Review of minibinder variants against a Bacillaceae phosphoesterase

The target was a phosphoesterase from Bacillaceae: MKILVLSDTHGWKEELVSFLNPLRSQVDLILHAGDSELAEDTNALMDVKTVAGNCDVFASFPSEEILDLGKHRIQLTHGHYEGVKSSLSELVRKAQDNGASIAIYGHTHIPKVQRVDNVITINPGSLRLPKGPFEGSYCMIELSEDKISIDYFTMNGSPIEELQARF

The starting minibinder was: GERERRRRFVRLQLRKRRKNLRDWQISLEEIERAGGPNYEENRRNAIDLIQDFKEDIVEFERRLRALQ

Co-folded model of the target and the binder:
Amino acid sequence: MKILVLSDTHGWKEELVSFLNPLRSQVDLILHAGDSELAEDTNALMDVKTVAGNCDVFASFPSEEILDLGKHRIQLTHGHYEGVKSSLSELVRKAQDNGASIAIYGHTHIPKVQRVDNVITINPGSLRLPKGPFEGSYCMIELSEDKISIDYFTMNGSPIEELQARF
Amino acid sequence: GERERRRRFVRLQLRKRRKNLRDWQISLEEIERAGGPNYEENRRNAIDLIQDFKEDIVEFERRLRALQ
């Protein structure tokens, strides 16, 4: 199973459509970790599982999604309520309470993969508003029964090899 | 070269954040005028975002000065 993950696109609409269109046929699922600043019925987020970030004040996205994907359970949140700018502790505790082994978040605009206890935490970064040292980024998660692979890419599809992770 | 490429990146980030700051200052005025059932949360989030963008601008201005 191949999952496209992005976050913090901050008002990209036509840009998001153009970015996603060539990738839609290559993946089984698209997740957006919040701060899209778009309406929940926008065409740009069609078939995209989207949660609310702190910038999504005028839309009614859910604050959290729990996804059961075979042997894996994924928690999708933006991370602002969990204080992810300071620590991953609350994000991980919440994932553990939900029985999730993977916690996807955003908010920091910094791409990062880190295992904390029994939870793999994944932030795709921001395509539009990266904070560095990397350019705008997104990630791909590949799930199998016994392996989890995370790869990061710049907006033009170039791999960011130092961010890749395998579990 | 490399320094000029880094300057262009930082200038782009500054332009984006300055635009977002102006947009959210306008949105805050709209939230304050409109009121409504989510007023306190919407207002607090907008204020926090405005502050976050201001801090980002200060940091990217620092990076730009370092690349001169």

All structures and binding effects described here were computed rather than measured, so however plausible, they remain predictions.

The first variant, D56->S, was predicted to destabilize the complex relative to the starting design, which served as the initial reference. Binder D56, on helix 2, had rested against target K131 and formed a salt bridge with it. Serine lacks that charge, a likely cause, although the variant could not be placed reliably on the target.

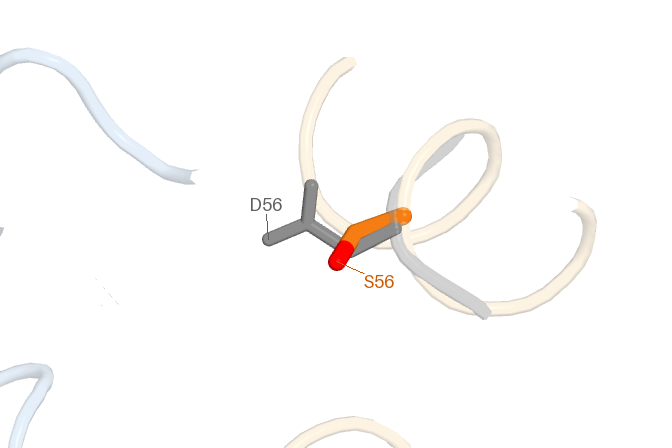
D56->S, with the old binder laid onto the new pose and no target residue near enough to draw; in the close-ups, old side chains are gray, new ones orange and target residues blue. The close-ups each come from a single predicted structure, whose polar contacts are dashed; the discussion ignores those that don't recur across predictions.

N20->R/E41->V/F53->V left predicted affinity about level and was not kept. On helix 1, binder N20 had only grazed target R128 and L129. Arginine lay against L129, hydrogen-bonded to the backbone of target H10 and paired with target E37, but brought positive charge close to R128. On helix 2, the valines gave up a hydrogen bond to target Y81 and a faint contact with L129. Gains and losses may have cancelled.

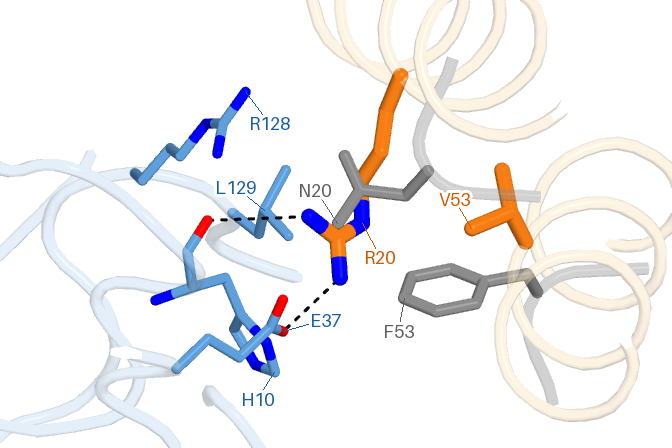
N20->R and F53->V, with target H10, E37, R128 and L129.

With N20->D, predicted affinity rose sharply, and this variant became the reference. Aspartate is nearly the same size as asparagine, but its charge turned a glancing contact with target R128 into a salt bridge, probably the main source of the gain. Binder F53 also settled against target L129.

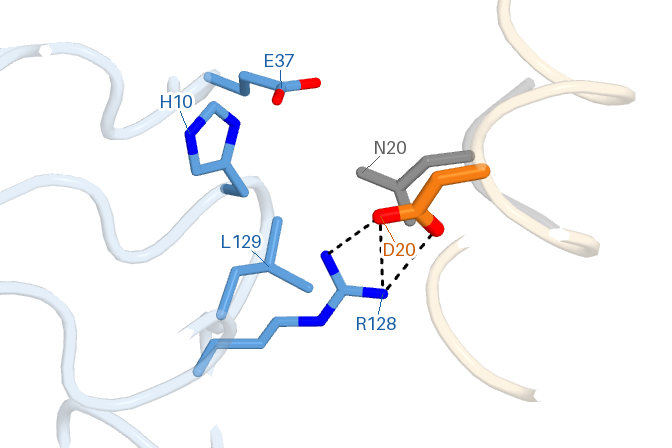
N20->D, with target H10, E37, R128 and L129.

Q13->M/R17->H/N45->H was expected to be a much weaker binder. In the reference, binder Q13 lay against target P130, R17 hydrogen-bonded to the backbone of target L129 and P130, and N45 met target N54. The variant had no dependable docked structure, so its new contacts were unknown and no single swap could be blamed.

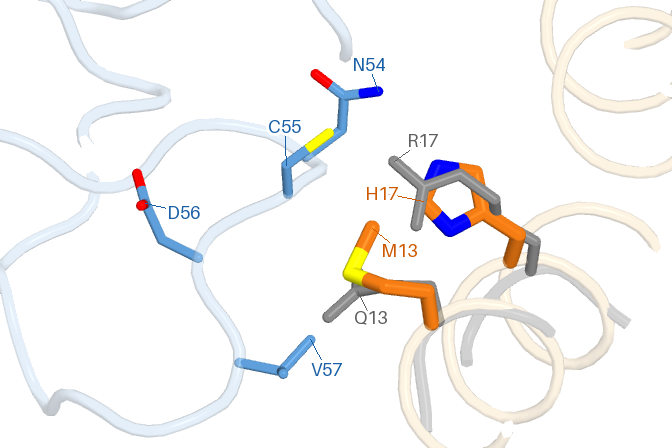
Q13->M and R17->H, with the old binder laid onto the new pose, beside target N54, C55, D56 and V57.

K16->Y was predicted to stabilize the complex greatly and was carried forward alongside D20. The helix 1 lysine had hydrogen-bonded to the backbone of target R128 and touched L129, whereas tyrosine lay against both residues. Binder Q13 now bonded to the R128 backbone, while binder R5 gained a salt bridge and F9 a packing contact with target E135. The ring may have seated the whole helix better along this loop.

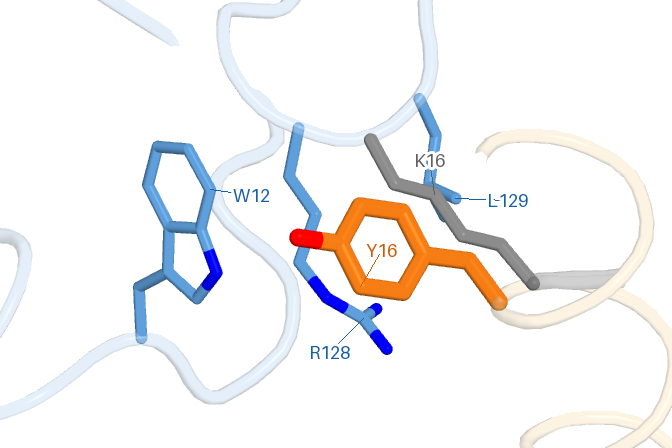
K16->Y, with target W12, R128 and L129.

Predicted affinity fell with N45->D. The helix 2 asparagine had fitted against target N54, which aspartate hardly reached. Binder Y16 picked up a contact with target W12, but that did not compensate. A neutral amide, able to donate as well as accept hydrogen bonds, may suit the N54 site better than a carboxylate.

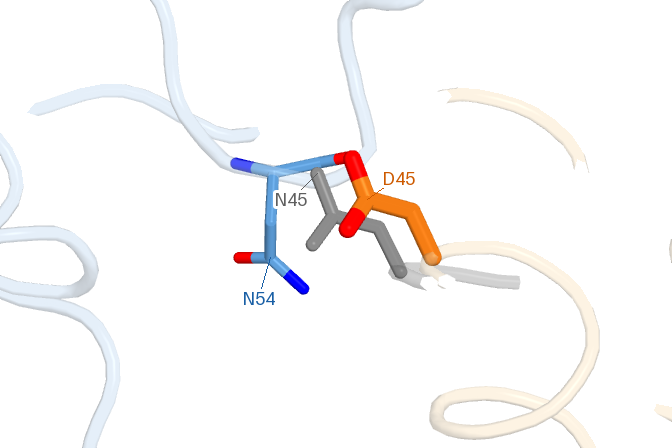
N45->D, with target N54.

Y16->W gave what was expected to be a weaker binder. Tryptophan stayed against target R128 but lost the tyrosine's contact with target L129. Aromatic character alone thus seemed insufficient, and the larger ring system may have been the wrong shape to cover both residues.

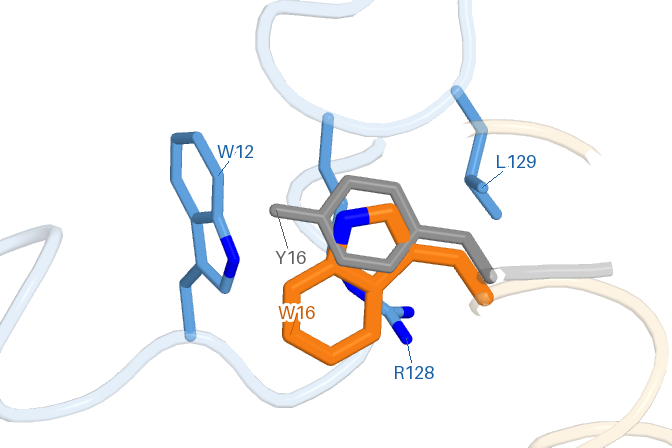
Y16->W, with target W12, R128 and L129.

R17->F was predicted to destabilize the complex severely. Phenylalanine made contact with target L129 and K131, but could not reproduce the arginine's hydrogen bonds to the backbone of L129 and P130. Binder Q13 also lost its backbone bond to target R128, and like charges came together, binder K19 near target R128 and binder D20 near target E37. The arginine probably helped hold helix 1 in register.

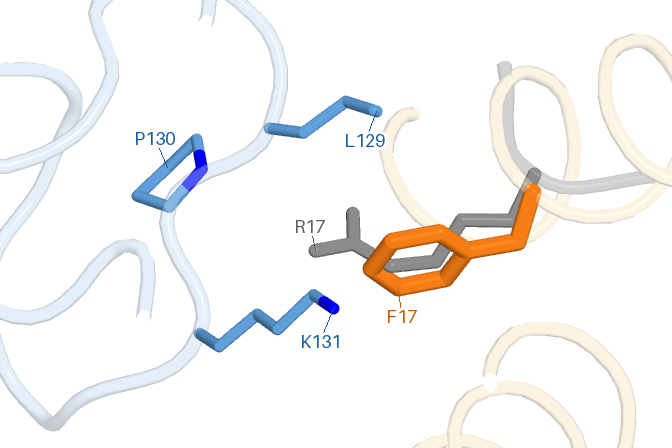
R17->F, with target L129, P130 and K131.

After D52->V, predicted affinity fell steeply. In the reference, this helix 2 aspartate formed salt bridges with target K85 and K131, whereas valine merely brushed K131. The losses spread: binder R17 gave up its bond to the target L129 backbone, and binder E41 and N45 no longer rested against target Y81 and N54. An acid between these lysines appeared to steady much of the interface.

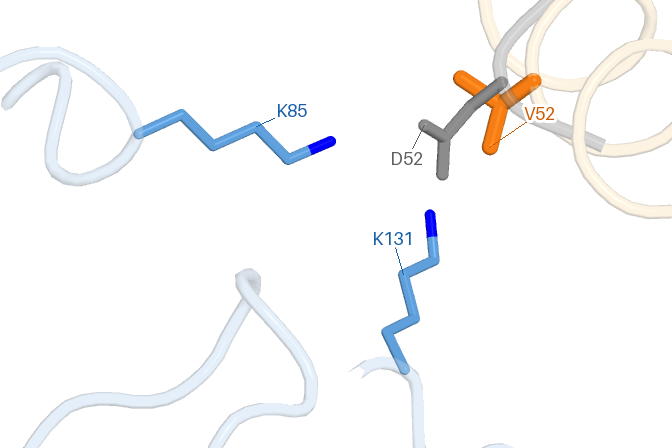
D52->V, with target K85 and K131.

The helix 2 variant N42->L/N45->E/L49->F was expected to bind more weakly. Each new side chain kept the old contact and added to it: leucine reached target F58, glutamate hydrogen-bonded to target N54, and phenylalanine met target H10. On helix 1, however, Y16 came away from target L129, and W24 from target C55 and V57. Extra bulk on one helix may have displaced the other.

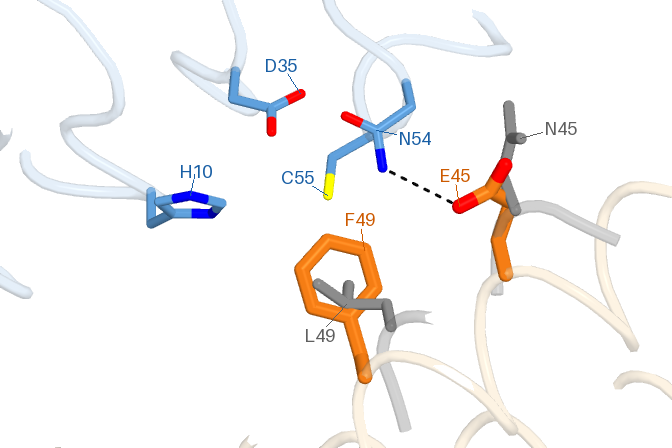
L49->F and N45->E, with target H10, D35, N54 and C55.

Predicted affinity rose with S27->I/L49->T/F53->Y, and all three swaps entered the reference. On helix 1, serine had made no lasting contact, whereas isoleucine offered a nonpolar surface to the ring of target F58. Binder T49 and Y53 kept their predecessors' contacts with target C55 and L129, respectively. The F58 contact was the most visible explanation, but no swap was tested alone.

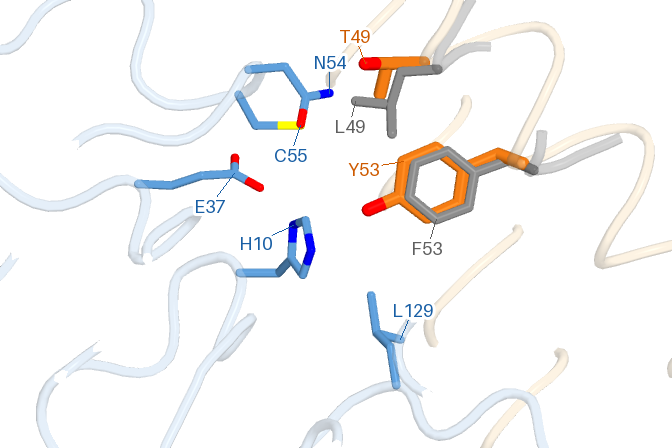
F53->Y and L49->T, with target H10, E37, N54, C55 and L129.

D20->E/E41->Y/D56->Q was predicted to destabilize the complex. Glutamate preserved the salt bridge to target R128, but its longer reach put negative charge near target E37. Tyrosine kept a hydrogen bond to target Y81 without the accompanying packing, and glutamine touched target K131 without a salt bridge. Binder N45 also lost its packing against target N54. Any of these could have contributed, though the result agreed with the earlier removal of charge at binder position 56.

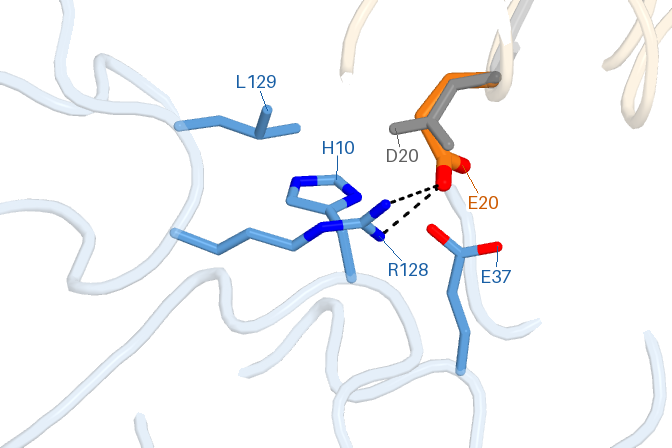
D20->E, with target H10, E37, R128 and L129.

E29->R/Q51->E/E61->Q made no appreciable difference to predicted affinity, and the reference stood. None of these positions, spread over both helices, engaged the target consistently before or after, which probably explained why their charges mattered so little.

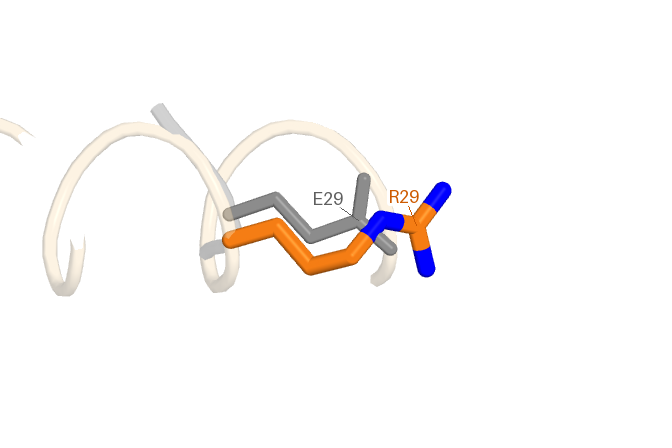
E29->R, with no target residue near enough to draw.

D20->W was expected to yield a far weaker binder. Tryptophan lay across target R128 and L129 but forfeited the salt bridge. Along helix 1, Q13 lost its hold on target R128 and P130, and F9 left target E135. Helix 2 gained contacts with target Y81, N54 and K131, suggesting that the bulky ring had shifted the binder without making up for the lost charge pair.

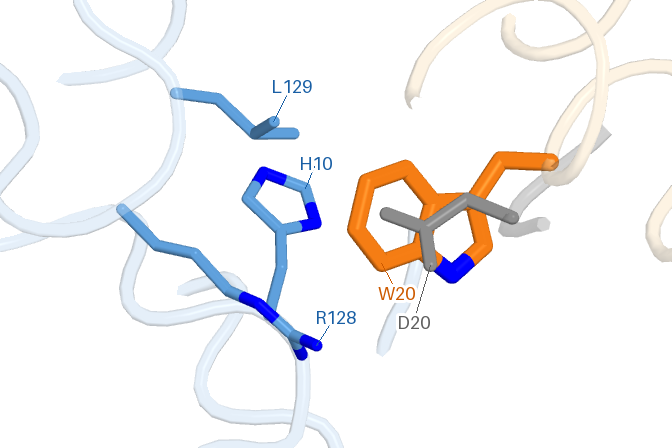
D20->W, with target H10, R128 and L129.

With Q13->D, predicted affinity fell. Glutamine had bonded to the backbone of target R128 and rested on P130, while aspartate scarcely reached either. It is shorter and cannot donate a side-chain hydrogen bond, which likely accounted for this. Binder F9 also slipped off target P130, and W24 lost a hydrogen bond to target E37.

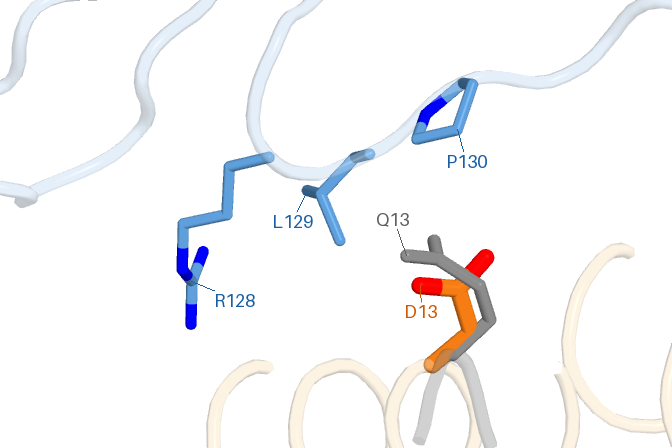
Q13->D, with target R128, L129 and P130.

N42->D was predicted neither to stabilize nor to destabilize the complex appreciably, and was not adopted. Both side chains sat against target V57 from helix 2, so this contact seemed to tolerate a negative charge when size was conserved.

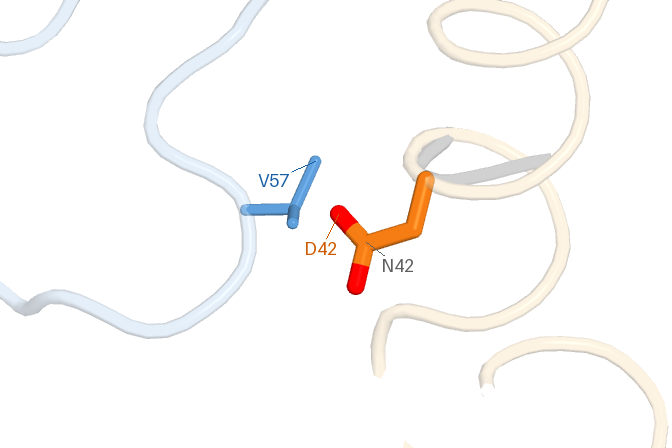
N42->D, with target V57.

The E30->K variant was expected to bind about as well as the reference, which was retained. The helix 1 glutamate had only skimmed target F58, and lysine made no persistent contact. At this edge of the interface there was apparently little to lose.

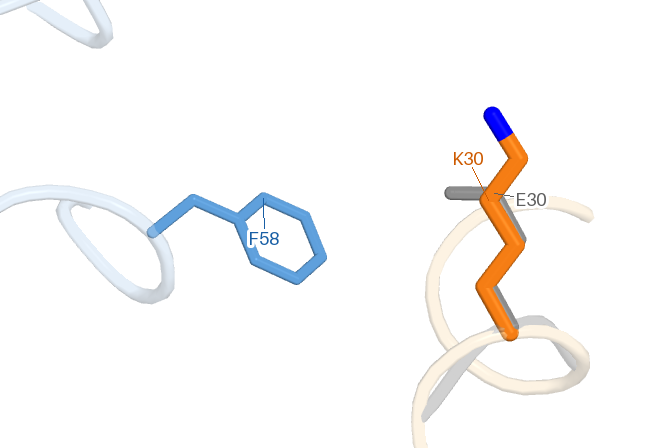
E30->K, with target F58.

Q13->T/N42->L/R63->S lowered predicted affinity. Threonine traded the glutamine's contacts with target R128 and P130 for a marginal one with L129, and binder F9 no longer lay against target E135. Leucine stayed on target V57. On helix 2, serine lost the arginine's hydrogen bonds to the backbone of target K131 and G132.

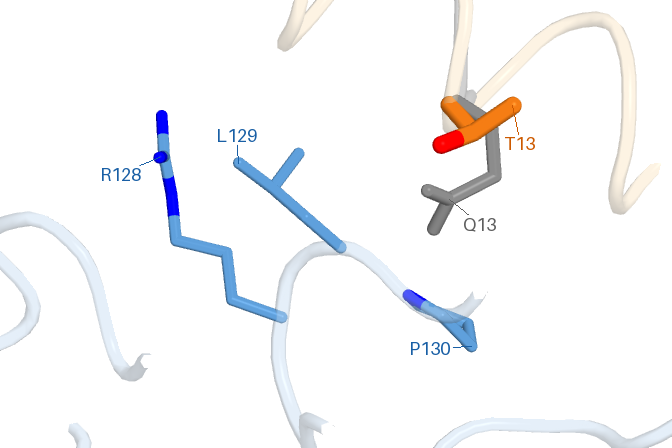
Q13->T, with target R128, L129 and P130.

R63->S alone left predicted affinity essentially unchanged and was not kept. The same backbone bonds disappeared, as did the packing of binder D56 against target K131, so these contacts seemed dispensable. The previous variant's decline therefore more likely came from its other swaps, with the lost contacts pointing to Q13->T.

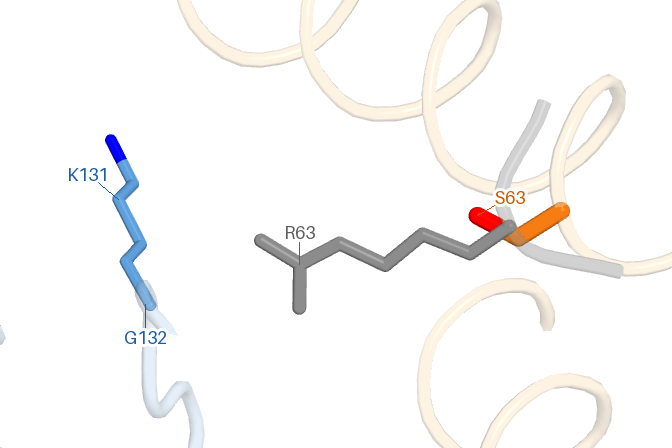
R63->S, with target K131 and G132.

The best design overall carried K16->Y/N20->D/S27->I/L49->T/F53->Y. It was expected to be a much stronger binder than the start, and its interface was modelled with confidence.

Its sequence was: GERERRRRFVRLQLRYRRKDLRDWQIILEEIERAGGPNYEENRRNAIDTIQDYKEDIVEFERRLRALQ

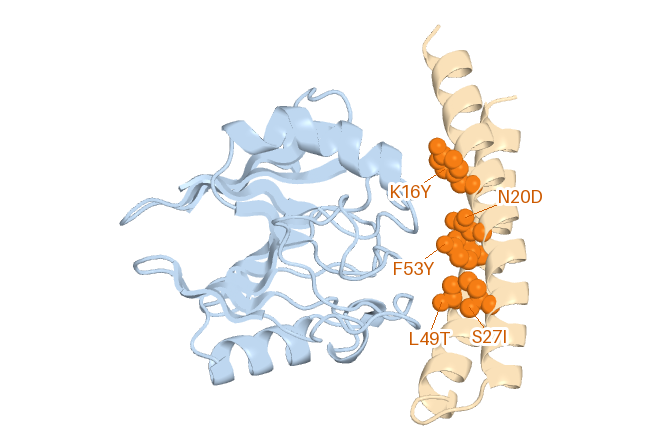
The final complex, with the target pale blue, the binder pale orange and the side chains that differ from the start as orange spheres.

The predictions favored a binder whose first helix followed the target's R128 to P130 loop closely. The clearest preferences were a short acid at binder position 20 to pair with target R128, and tyrosine at 16 to cover R128 and L129. Long hydrogen-bond donors, Q13 and R17, tied that helix to the loop backbone. On helix 2, the predictions favored aspartates at 52 and 56 facing target K85 and K131, and a neutral amide at 45 beside target N54. Binder I27, T49 and Y53, against target F58, C55 and L129, were supported only as a set.

The predictions disfavored tryptophan at binder position 16 or 20, phenylalanine at 17, shorter side chains at 13, aspartate at 45 and loss of charge at 52 or 56. Binder positions 29, 30, 51, 61 and 63 tolerated the swaps tried, as 42 tolerated aspartate. Added bulk that made local contacts while loosening those of helix 1 went with lower predicted affinity.